Engineer: A cysteine sits among small nonpolar side chains at this site on the target, a peptidase inhibitor family I36 protein from Actinomadura.

The target sequence is: MTVIMAATMGAALPPGAPSVPSTSPSVPHENYGNVGDIPKCRPGHVCAAVAYDGKYHVFDFYRYGTYRLSNWRGRGALVNEQAGGAAARIYDRSGAETACVAAGTATAGADWNRAAKIKLTTVRC

The starting minibinder, 76 residues long, is: MTEVTFEHSGLPDDGDVASFRALILDDGRLRVELTTRDGRTVTNTSFFDPENLEVSVLMIYRRLVARADREAAAAQ

The two are predicted to dock like this:
């Protein structure tokens, strides 16, 4: 969130509301109230589901790189549709790797409470 | 070990899938097993948040379908 949005939608947010999960840099994401509306993760992409406010925020990562996570909470799913030996790695605030999700695999147990970064990389788990 | 009955509106007809099941293991992990029509089995086991069971099963199921399809193509 930036202060540039003094004219932003943030003025409508009630005081004390939990902050919305986000990434930096930003990636495409959508909120889904019904699980059946969640689309398939596209080939070559990594998709992560984060519960917030009774819905699921599904984030869609494509480019290799490191993404800082903000306000991710709970334990949730990450699906790696990348090819070959690519990996999605999850790091905590101390920089320790807490999970490595290999291309073509998934976890339902990603600990978003601890997670500070997700890295998409070509280095195998 | 508890078998979870999952009813999911919109699960795709993925061709070669004969069945699947989701199990909550004694240690709290979620195991999803998918069996193809030609008898191959693929599985995924991970911890999960019980409040997120349905989305967890859906996303794991879809990953397993993709894995089964890739393995079938490689066997050609």
């Amino acid at each position: 969130m930036t202060v540039i949005m003094a004219a932003t939608m943030g003025a409508a947010l009630p005081p004390g509301a939990p902050s919305v999960p986000s990434t930096s840099p930003s990636v495409p994401h959508e909120n889904y109230g019904n699980v059946g509306d969640i689309p398939k993760c596209r080939p070559g992409h990594v998709c992560a589901a984060v519960a917030y406010d009774g819905k699921y925020h599904v984030f869609d990562f494509y480019r290799y790189g490191t993404y800082r996570l903000s306000n991710w909470r709970g334990r949730g799913a990450l699906v790696n549709e990348q090819a070959g030996g690519a990996a999605a790695r999850i790091y905590d605030r101390s920089g320790a790797e807490t999970a490595c999700v290999a291309a073509g695999t998934a976890t339902a147990g990603a600990d978003w409470n601890r997670a500070a970064k997700i890295k998409l990389t070509t280095v195998r788990c | 070990m508890t078998e979870v009955t999952f009813e999911h509106s919109g699960l795709p007809d993925d061709g070669d899938v004969a069945s699947f099941r989701a199990l909550i293991l004694d240690d709290g992990r979620l195991r999803v097993e998918l069996t193809t029509r030609d008898g191959r089995t693929v599985t995924n086991t991970s911890f999960f948040d019980p409040e997120n069971l349905e989305v967890s099963v859906l996303m794991i199921y879809r990953r397993l379908v993709a894995r089964a399809d890739r393995e079938a193509a490689a066997a050609q």

How should I read the comparisons?

Analyst: Every structure and outcome here is a model's prediction, untested by experiment. Each design changes the binder and is compared with the incumbent, the best design so far.

Engineer: What does M59Y do in the binder's helix?

Analyst: It is predicted to weaken binding greatly. Methionine lies against target C47, A49, A77 and V79, whereas the tyrosine design has no reliable placement. A rigid ring with a hydroxyl probably fits this nonpolar patch less well than a flexible chain.

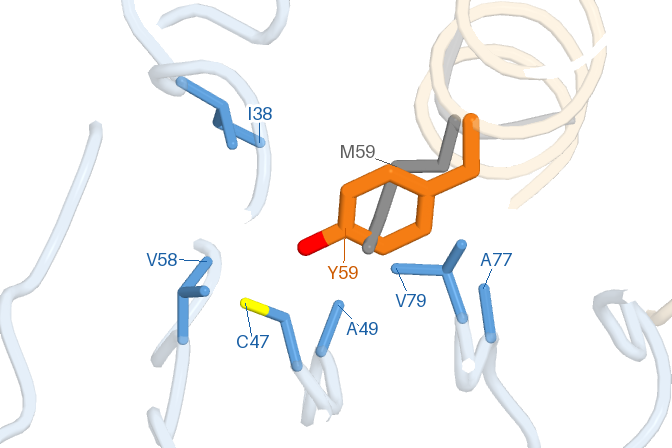
M59Y near target C47, A49, A77 and V79, with the old side chain gray, the new one orange and target residues blue. The close-ups each come from a single predicted structure, whose polar contacts are dashed; some don't hold up in repeat predictions, and the text doesn't count them.

Engineer: And F48I, in the loop leading to that helix?

Analyst: That design ranks far worse. Phenylalanine rests on target A108, and with isoleucine the docking becomes uncertain. A shorter, branched chain may not fill the ring's space.

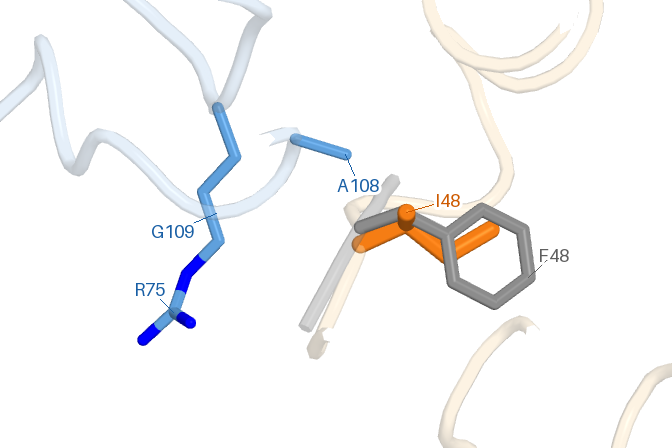
F48I beside target R75, A108 and G109.

Engineer: What about E51I, further along the loop?

Analyst: It underperforms badly in silico. Glutamate only grazes target Y56, yet the isoleucine design has no dependable pose. So slight a contact does not explain the loss.

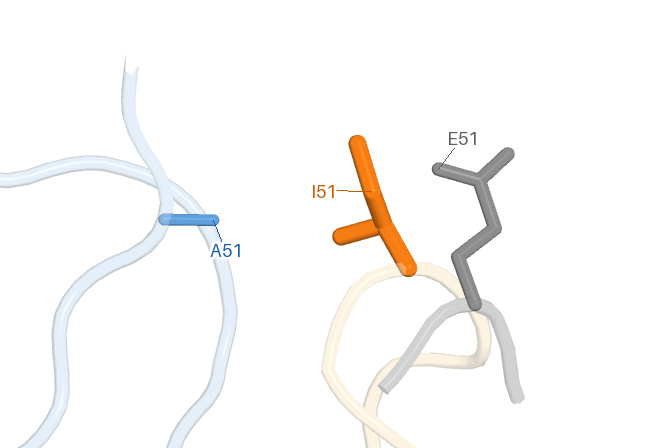
E51I with target A51.

Engineer: How does F47W fare in the same loop?

Analyst: The modelled interface deteriorates sharply. Binder F47 forms a backbone-to-backbone hydrogen bond with target G109, and no convincing complex emerges with tryptophan. The larger ring may disturb that pairing.

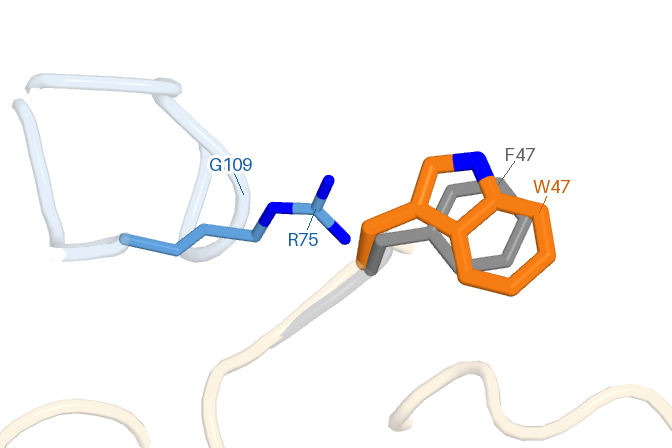
F47W beside target R75 and G109.

Engineer: What happens with F48L?

Analyst: It is far inferior by the score, so the start remains the incumbent. Packing against target A108 again gives way to an uncertain pose. With both leucine and isoleucine falling short, the ring's size or flatness seems to matter beyond hydrophobicity.

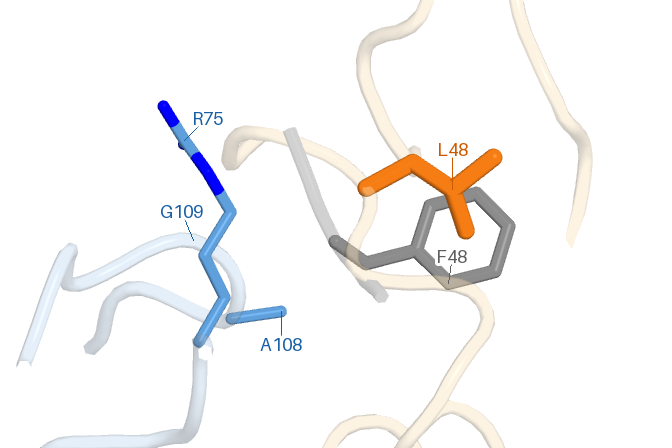
F48L beside target R75, A108 and G109.

Engineer: And P12D, in an earlier binder loop?

Analyst: This change is predicted to strengthen binding greatly, and it is carried forward. Proline and aspartate both merely brush target K40 here, so contacts do not account for the gain. Removing proline may free the loop's backbone to adopt a better shape.

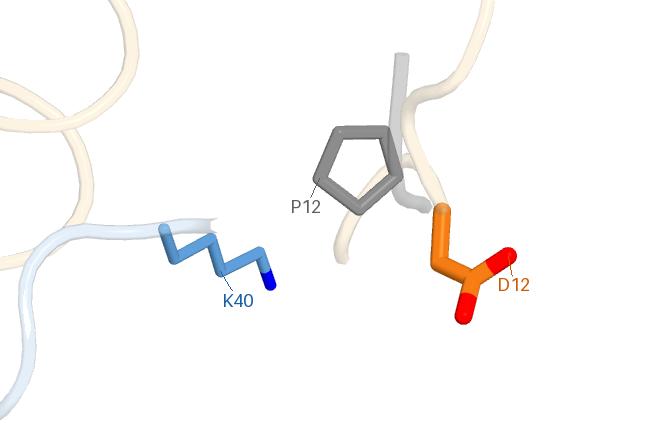
P12D near target K40.

Engineer: With D12 in place, what does F47L do?

Analyst: It ranks better and becomes the incumbent. Leucine keeps the backbone bond to target G109, though in this model it lacks phenylalanine's packing against target R75. Taken with tryptophan, this suggests that less bulk suits the position.

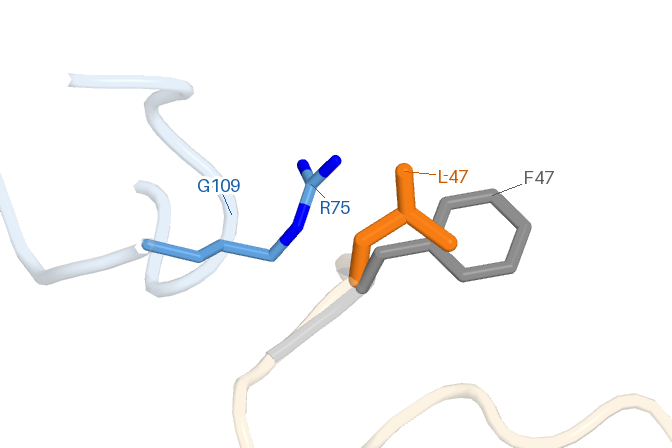
F47L beside target R75 and G109.

Engineer: How about S56M in the helix?

Analyst: It underperforms by a wide margin. Serine has only a glancing contact with target A108, and methionine leaves the binder without a trustworthy placement. There may be room only for a small side chain.

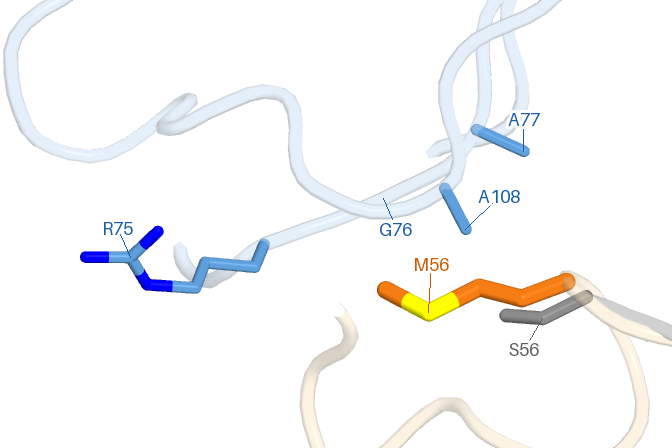
S56M near target R75, G76, A77 and A108.

Engineer: What comes of R63Y, further along the helix?

Analyst: The modelled interface improves, and the change is kept. Tyrosine gives up arginine's salt bridge and packing with target E81, but still lies against target V79, G104, T105 and A106 and hydrogen-bonds to the G104 backbone. Binder I60 also gains contact with target A106, T107 and A108. Shedding the long, charged arginine may let the helix settle more comfortably.

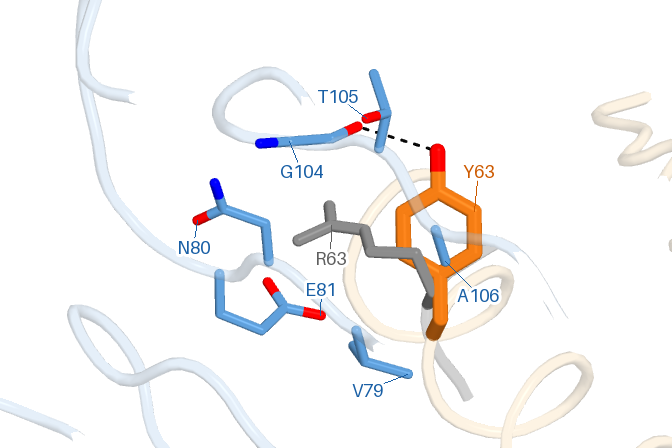
R63Y among target V79, E81, G104, T105 and A106.

Engineer: And R70E, toward the helix's end?

Analyst: That is predicted to weaken binding. The incumbent's R70 forms a salt bridge with target E81, while glutamate puts two negative charges close together, which probably repel. Binder R67 picks up a bridge to E81, but binder F48 and I60 lose contact with target A108.

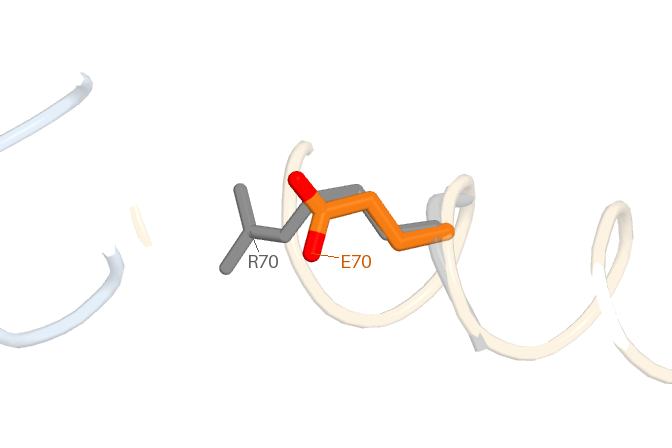
R70E, with the old binder laid onto the new pose and no target residue near enough to draw.

Engineer: What does N52Q do, just before the helix?

Analyst: It is inferior by the score. Both amides bond to the backbone of target R75, but glutamine loses asparagine's hydrogen bond and packing with target Y56. Binder M59 also slips off target V79. The extra methylene may spoil the local fit.

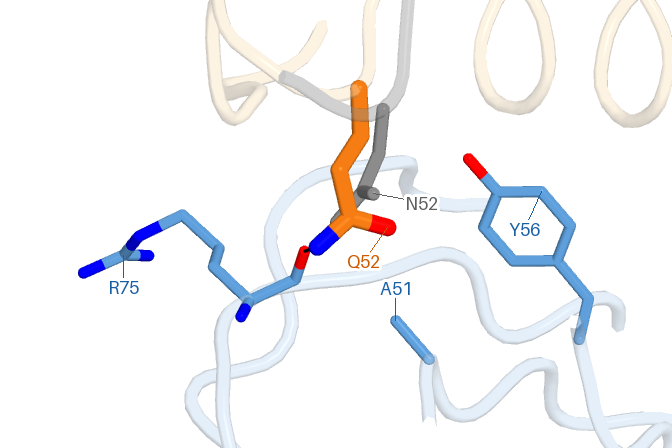
N52Q near target A51, Y56 and R75.

Engineer: How does L30Y fare in the binder's second strand?

Analyst: It ranks much worse. Leucine scarcely reaches target A108, and tyrosine yields no credible complex. The contacts say little about why, though the larger, more polar ring might upset the binder's own packing.

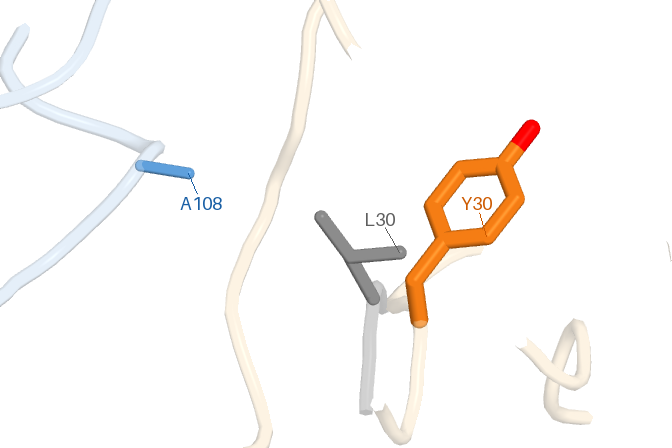
L30Y near target A108, with the variant laid onto the earlier design's pose.

Engineer: What about G10Q, in the loop that holds D12?

Analyst: It ranks about level, so the incumbent stays. Glycine has no consistent target contact, and glutamine just skims target V35. Binder N52 loses its contacts with target Y56, which suggests those alone are not decisive.

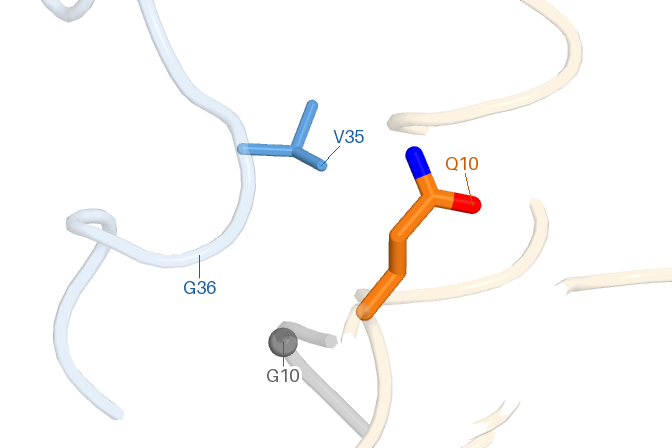
G10Q near target V35 and G36.

Engineer: And A66N in the helix?

Analyst: Predicted binding is essentially unchanged, and alanine stays. Asparagine turns a marginal contact with target E81 into packing and a hydrogen bond. That bond may only repay the cost of taking both polar groups away from water.

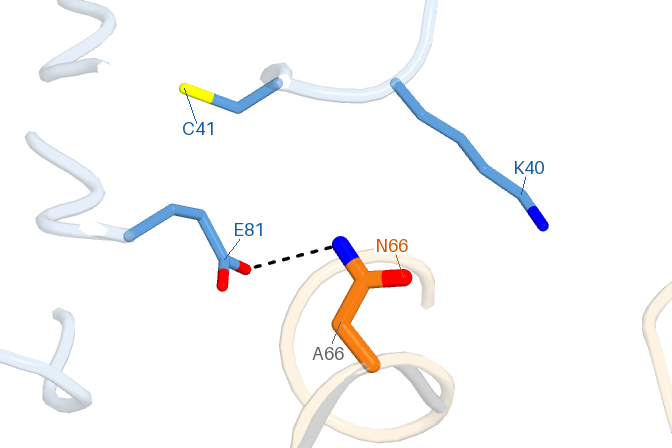
A66N near target K40, C41 and E81.

Engineer: What happens with Y63N?

Analyst: It performs about equally in silico, and tyrosine is retained. Asparagine keeps the packing against target V79, T105 and A106 and the bond to the G104 backbone, and adds a hydrogen bond to target E81. Binder I60 and F48 lose some packing. Tyrosine's advantage over arginine therefore seems not to require a ring.

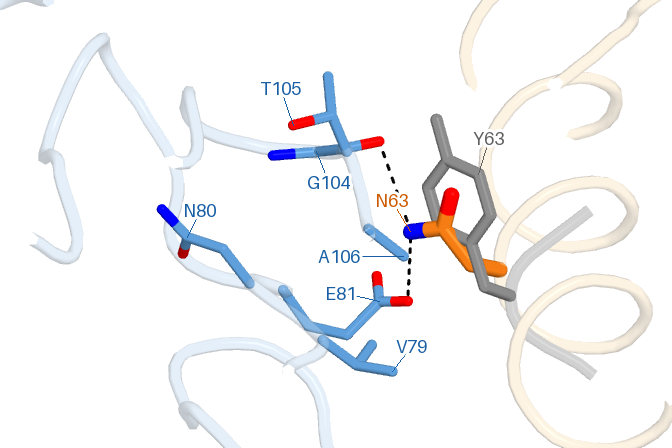
Y63N among target V79, E81, G104, T105 and A106.

Engineer: How does D12S compare?

Analyst: It is comparable by the score and is not adopted. In the present incumbent, D12 forms a salt bridge with target K40, whereas serine makes no lasting contact. This suggests the earlier gain owes more to losing proline than to adding charge.

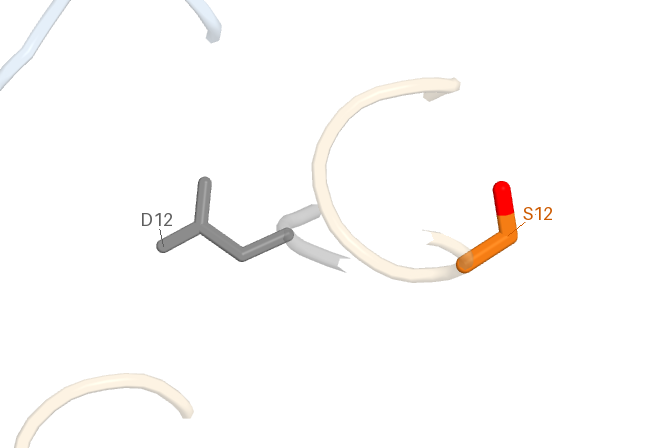
D12S, with the old binder laid onto the new pose and no target residue within drawing range.

Engineer: What does M59Y do on this incumbent?

Analyst: The modelled interface deteriorates severely. Tyrosine still meets target A49, A77 and V79, but trades target C47 for L78. Binder S46 loses its hold on target T107 and A108, and binder F48 comes off A108. The ring appears to fit only by displacing other parts of the interface.

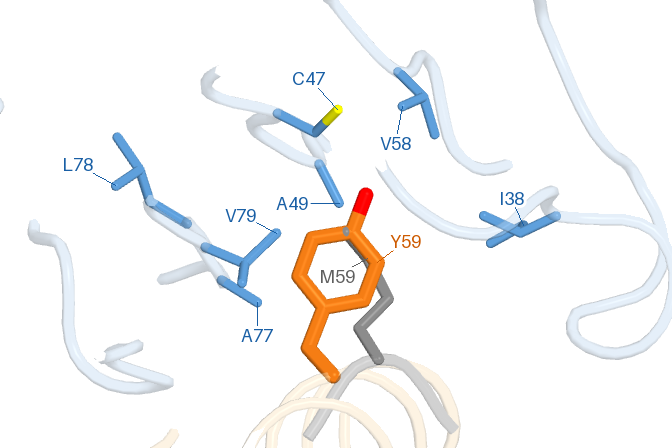
M59Y near target C47, A49, A77, L78 and V79.

Engineer: And V55A, one helical turn earlier?

Analyst: It underperforms the incumbent in silico. Valine spans target V35 and Y56, while alanine reaches only Y56. Binder M59 also loses target A49 and V79, so valine's bulk probably helps seat the helix.

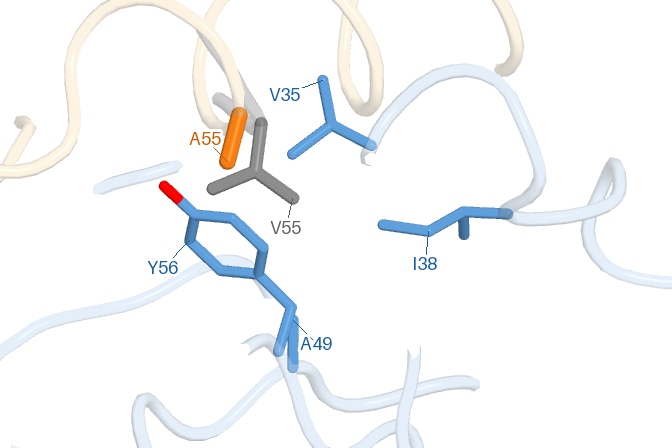
V55A near target V35, I38, A49 and Y56.

Engineer: Which design is best overall?

Analyst: The one carrying P12D, F47L and R63Y. It ranks far better than the start, and its interface is predicted with confidence.

Its sequence is: MTEVTFEHSGLDDDGDVASFRALILDDGRLRVELTTRDGRTVTNTSLFDPENLEVSVLMIYRYLVARADREAAAAQ

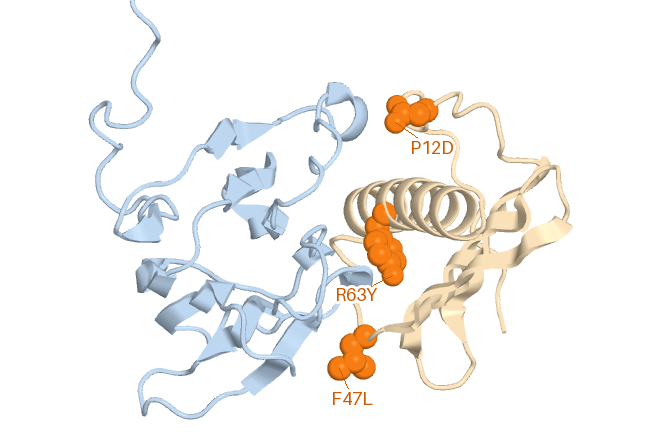
The whole final complex, with the target pale blue, the binder pale orange and side chains that differ from the start as orange spheres.

Engineer: So what does this target want from a binder?

Analyst: The predictions favor a helix with well-fitted nonpolar side chains: flexible methionine at 59 against target C47, A49, A77 and V79, and valine at 55 across target V35 and Y56. At binder position 63, neutral tyrosine or asparagine serves, each bonding to the backbone of target G104.

Alongside the helix, they favor hydrogen bonds from binder positions 46 and 47 to the backbone of target A108 and G109, with leucine at 47, phenylalanine at 48 and asparagine at 52. Binder position 70 prefers arginine to glutamate opposite target E81, while position 12 accepts aspartate or serine.

In the binder, the predictions argue against proline at 12, tyrosine at 30 or 59, tryptophan at 47, isoleucine at 51 and methionine at 56. They also suggest that an extra hydrogen bond or salt bridge need not improve a design.